The target is the U-box domain of peptidyl-prolyl cis-trans isomerase-like 2 from Aspergillus fumigatus.

Target sequence: RRLPFNFCSLSLQPFSHPVCTPSGTIFDLTSILPWIKKHGTNPVDGSPLKSSDLIKLNIAKNESGEYVDPVTYK

Starting design, an 84-residue helical minibinder: SRLVWRRVIERLMRKARAEGVSAEEVRRRFEEQMERERGSAGMARIHRILDDDNPSPEDMDDAFDILAFIADSFLEDYVARANQ

The site on the target is a hydrophobic patch formed by V19, L29, L33, P34 and L54, bordered by polar residues including S16, H17, T30, K37 and K56. The binder lays helix 4 across it. All structures and binding effects described here come from computation, not from experiment. Each variant is built on and compared with the best design so far, called the parent.

## Variant 1

Q: Binder G42 makes backbone hydrogen bonds to target S16 and T30, D62 meets target P34 and K37, I70 rests on target H17 and L29, and D77 grazes target N58. What verdict describes the predicted binding effect of G42->V, D62->W, I70->L and D77->H?

A: Decline. The binder cannot be placed reliably, so contacts cannot show which mutation is responsible.

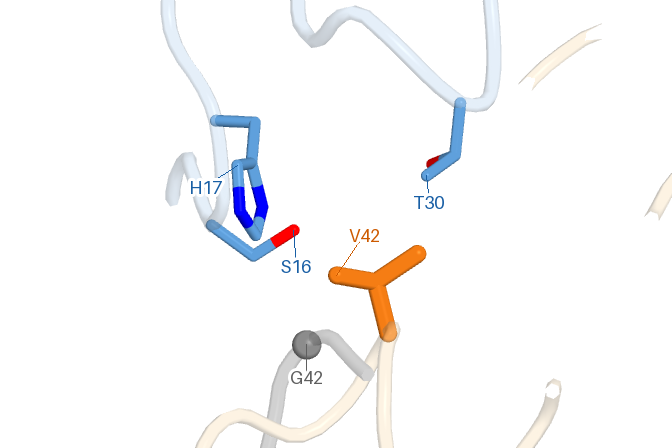
G42->V near target S16, H17 and T30, with the old binder overlaid on the new pose, the old side chain gray, the new orange and target residues blue. Here and below, any dashes link polar atoms that lie close in one sampled model; some don't hold up in repeat predictions, and the text doesn't count them.

## Variant 2

Q: Binder I66 sits against target T30, L33 and P34, and I70 against target H17 and L29. Would ordering I66->S with I70->L give me a better binder?

A: No, a worse one is predicted, and its position is uncertain. Small, polar serine probably leaves the hydrophobic patch poorly covered, though I70->L may contribute.

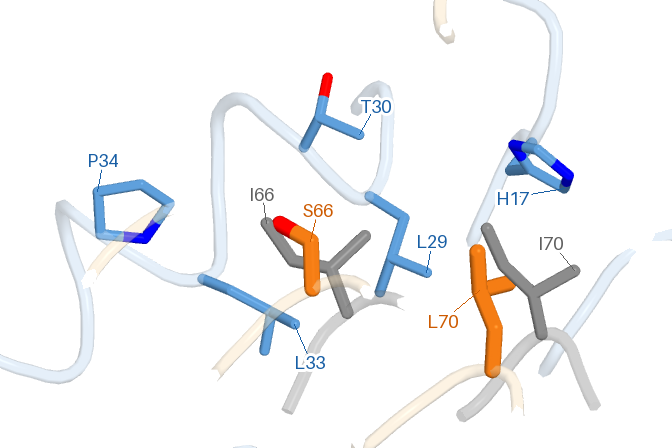
I66->S and I70->L beside target H17, L29, T30, L33 and P34.

## Variant 3

Q: Binder I46, in helix 3, has no lasting target contact, while I66 covers target T30, L33 and P34. Is I46->H with I66->K an upgrade or a downgrade?

A: A large predicted downgrade, with no dependable pose. Burying lysine's charge is a plausible cause, but this pair does not isolate it.

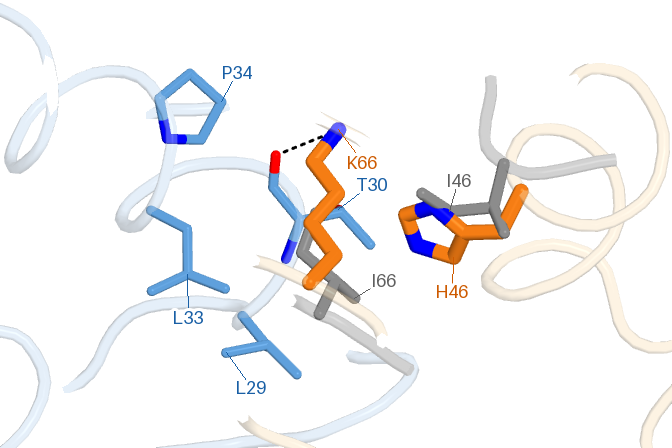
I66->K and I46->H with target L29, T30, L33 and P34.

## Variant 4

Q: Binder E58, early in helix 4, brushes target K37 and K38. Following E58->Y, how does binding compare with the parent's?

A: It is predicted to be comparable. The tyrosine lies against target K38 and hydrogen-bonds to it, while binder A41 and M43 reach target Q13 and S16, respectively. These contacts may be too exposed to add much. The starting design remains the parent.

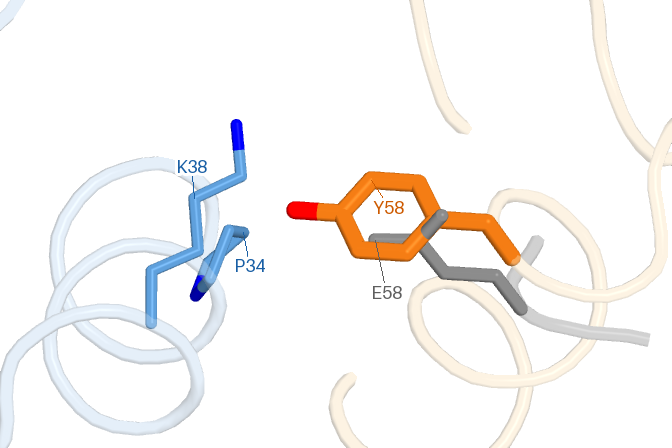
E58->Y beside target P34 and K38.

## Variant 5

Q: Binder F69, in helix 4, nestles against target V19, L29 and L54. What is F69->W predicted to bring to binding?

A: Improvement. Tryptophan keeps those partners, adds target L33 and K56, and hydrogen-bonds to the backbone of target S51. Its larger ring probably fills the patch better, and it offers an NH donor that phenylalanine lacks. Elsewhere, binder M43 meets target H17, and G42 loses its bond to target S16. This variant becomes the parent.

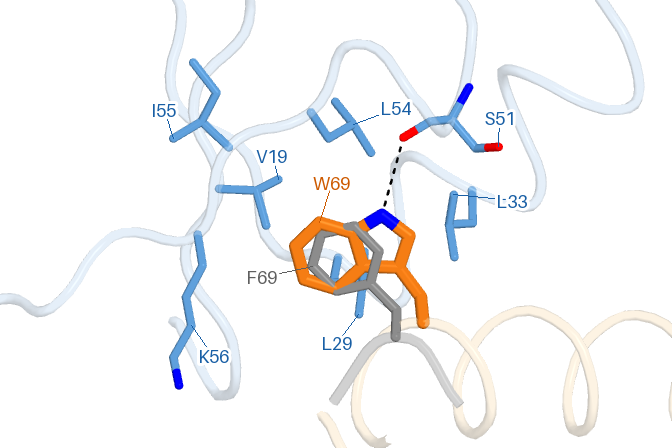
F69->W among target V19, L29, L33, S51, L54, I55 and K56.

## Variant 6

Q: Binder I66 still covers target T30, L33 and P34. Would ordering I66->K alone give me a better binder than I have now?

A: No, a far worse one is expected, with no trustworthy placement. This time the lysine is isolated as the cause, probably because a largely nonpolar surface cannot repay the cost of stripping water from a charge.

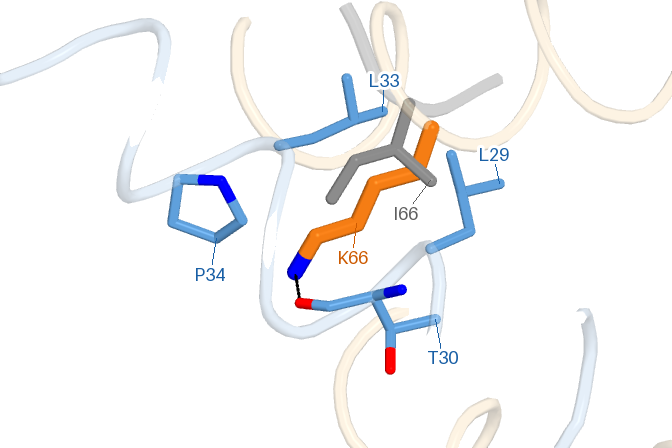
I66->K against target L29, T30, L33 and P34.

## Variant 7

Q: Binder D62, in helix 4, touches target P34 and forms a salt bridge with target K37. For binding, is D62->I an upgrade or a downgrade?

A: A predicted downgrade. Isoleucine touches target K37 but cannot pair with its charge, which likely explains the loss. Binder E58 also loses a salt bridge to target K38, and W69 parts from target L33. New contacts with target Q13, S16 and K56 do not make up the difference.

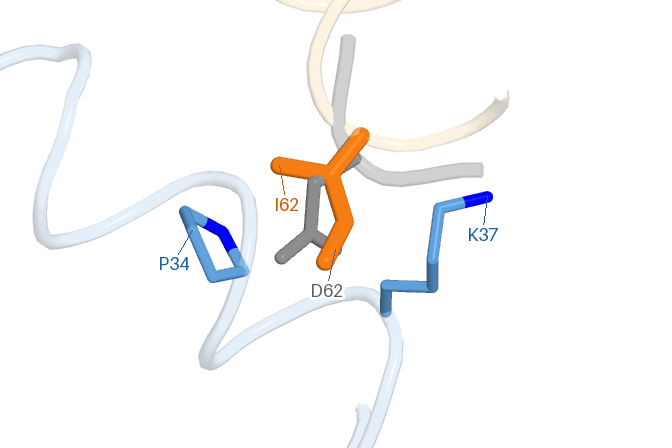
D62->I beside target P34 and K37.

## Variant 8

Q: In this parent, binder loop residue S40 only skims target S16. How does binding compare following S40->N?

A: It is modelled as about equal, so the parent stays. The asparagine and binder M43 settle against target S16, and the backbone of binder D61 bonds to target K37. However, M43 leaves target H17 and W69 loses its bond to target S51, so the changes may cancel.

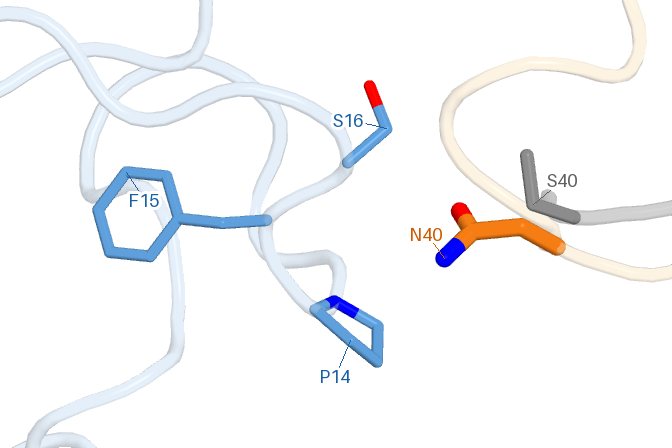
S40->N near target P14, F15 and S16.

## Variant 9

Q: Binder D61 grazes target K37, D62 pairs with that lysine, and I66 and W69 cover the hydrophobic patch. Which word sums up the predicted binding effect of D61->E, D62->I, I66->T and W69->F?

A: Decline, and a steep one. No reliable pose emerges. Isoleucine at 62 and phenylalanine at 69 are each less favored in single comparisons, and polar threonine may weaken the packing further.

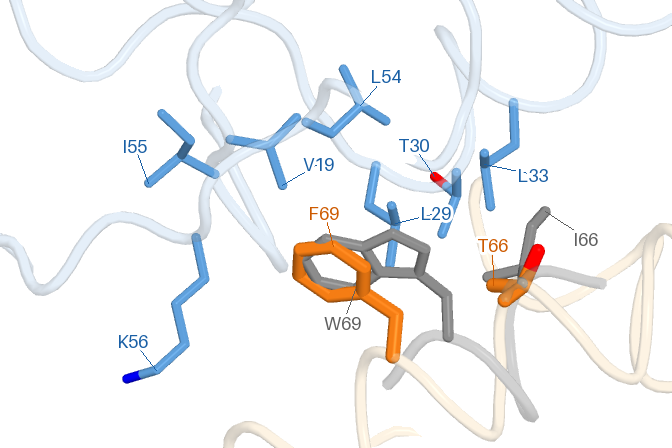
W69->F and I66->T with target V19, L29, T30, L33, L54, I55 and K56.

## Variant 10

Q: In binder helix 3, A41 brushes target Q13, while H47 and D51, like loop residue P55, lack stable target contacts. Would ordering A41->G, H47->F, D51->E and P55->A give me a better binder?

A: No, an equivalent one is predicted, and it is not kept. The glycine skims target Q13 and S16, and the others remain uninvolved, which probably explains the indifference. Binder R45 replaces G42 in bonding to target T30, E37 leans on target H17, and W69 loses its bond to target S51.

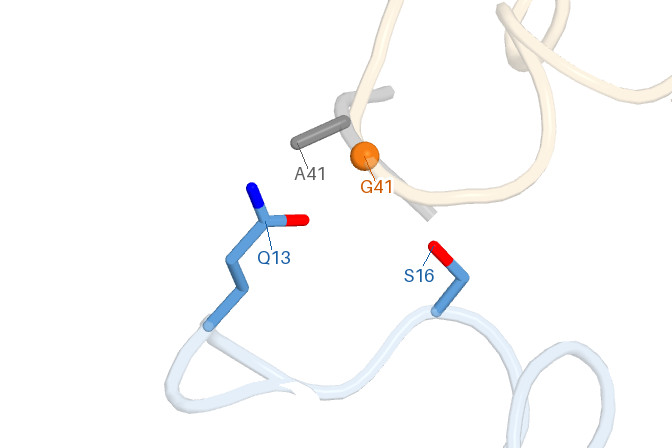
A41->G near target Q13 and S16.

## Variant 11

Q: Late in helix 4, binder S73 lightly touches target K56, and binder D77 forms a salt bridge with it. Is S73->Y with D77->W an upgrade or a downgrade?

A: A large computed downgrade, leaving the binding arrangement unresolved. Two bulky rings may crowd this edge of the site, and the acid facing target K56 is gone. Neither mutation can be blamed alone.

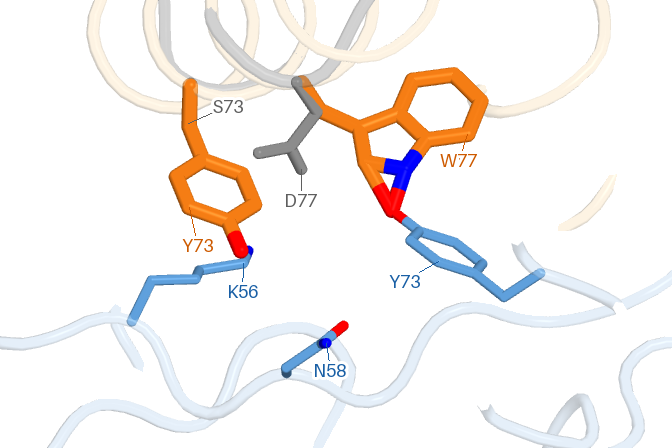
D77->W and S73->Y near the target's K56, N58 and Y73, with the old binder overlaid on the new pose.

## Variant 12

Q: Binder M60 and A82, in helix 4, make no consistent target contact. Following M60->A and A82->E, how does binding compare with the parent's?

A: It is expected to be comparable, so the parent stays. Neither replacement engages the target, the likely reason so little changes. Binder D61 gains a salt bridge to target K37, while G42 loses its bond to target T30.

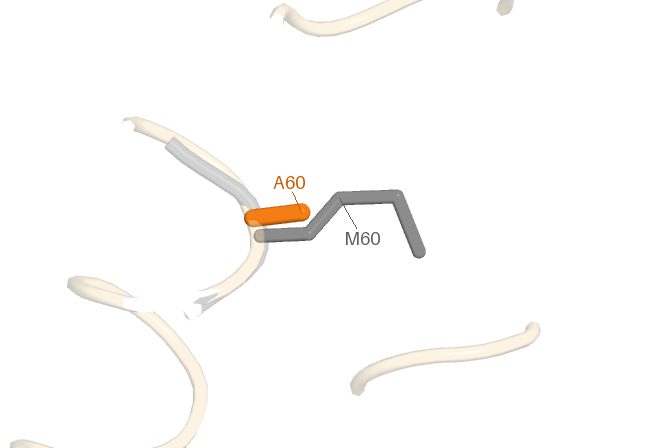
M60->A, with no target residue close enough to draw.

## Variant 13

Q: Binder E37, in helix 2, hydrogen-bonds to target H17, and I66 rests on target T30, L33 and P34. What is the predicted binding consequence of E37->Q with I66->Y?

A: Decline, by a wide margin. The binder has no convincing placement. Tyrosine may be too bulky for the space isoleucine fills, though E37->Q could also matter.

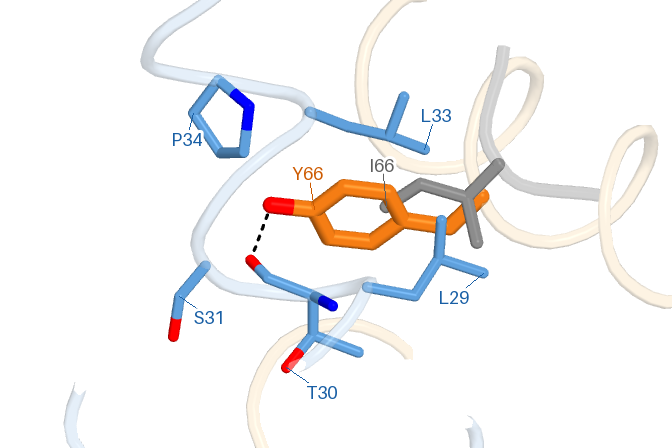
I66->Y against target L29, T30, S31, L33 and P34.

## Variant 14

Q: Near the start of helix 4, binder P57 has no regular target partner and D61 just reaches target K37. Would ordering P57->E with D61->G give me a better binder?

A: Yes, a slightly better one is predicted. The glutamate finds no partner and the glycine still only grazes target K37, so contacts do not explain the gain. Both mutations join W69 in the parent.

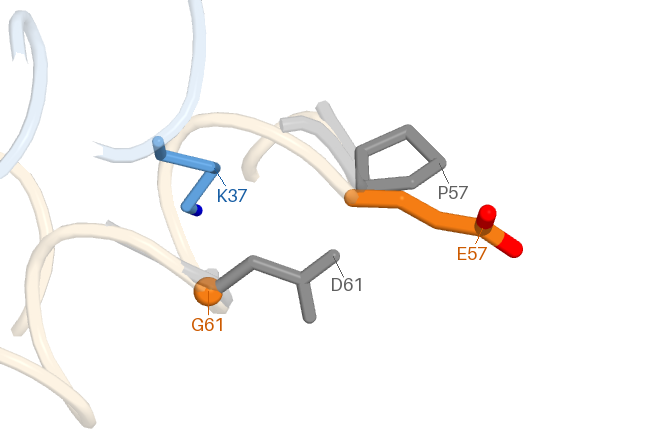
D61->G and P57->E with target K37.

## Variant 15

Q: Binder R29 in helix 2, P55 in a loop, and F74 and E76 in helix 4 all lack persistent target contacts. Is combining R29->E, P55->A, F74->H and E76->A an upgrade or a downgrade?

A: A predicted upgrade, and all four are kept. None engages the target, but binder S40 and the G42 backbone gain hydrogen bonds to target S16, while G42 loses its bond to target T30. The effect may be indirect, and no single mutation can take the credit.

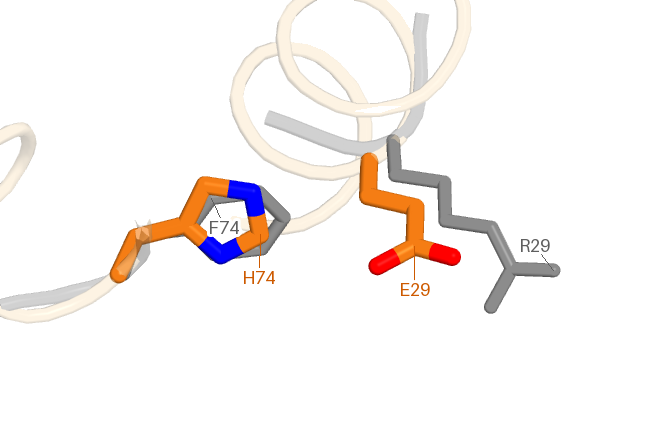
R29->E and F74->H, with no target residue close enough to draw.

## What the target wants

The best design is variant 15, carrying R29->E, P55->A, P57->E, D61->G, F69->W, F74->H and E76->A. It is predicted to bind far better than the start, with moderate confidence in its modelled interface.

Final sequence: SRLVWRRVIERLMRKARAEGVSAEEVRREFEEQMERERGSAGMARIHRILDDDNASEEDMGDAFDILAWIADSHLADYVARANQ

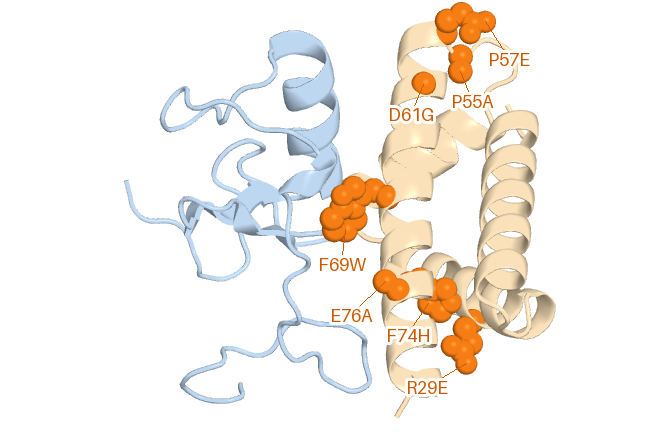
The final complex, with the target pale blue, the binder pale orange and side chains that differ from the start as orange spheres.

The predictions favor a hydrophobic stripe on binder helix 4: isoleucine at 66 against target T30, L33 and P34, and tryptophan at 69 across target V19, L29, L33 and L54, bonding to the backbone of target S51. Binder I70 completes the stripe, though it is never tested alone.

Around that stripe, they favor acids facing the target's lysines. The evidence is clearest for binder D62, which shares target K37 with D65; binder E58 pairs with target K38 but tolerates tyrosine, and D77 pairs with target K56. Binder E37, S40, R45 and the backbone at 42 and 43 supply hydrogen bonds along target S16, H17 and T30.

The predictions argue against lysine at binder position 66 and against trading the acid at 62 for isoleucine. From combined mutations only, they also discourage small polar or bulky aromatic residues at 66, and large rings at 73 and 77 together.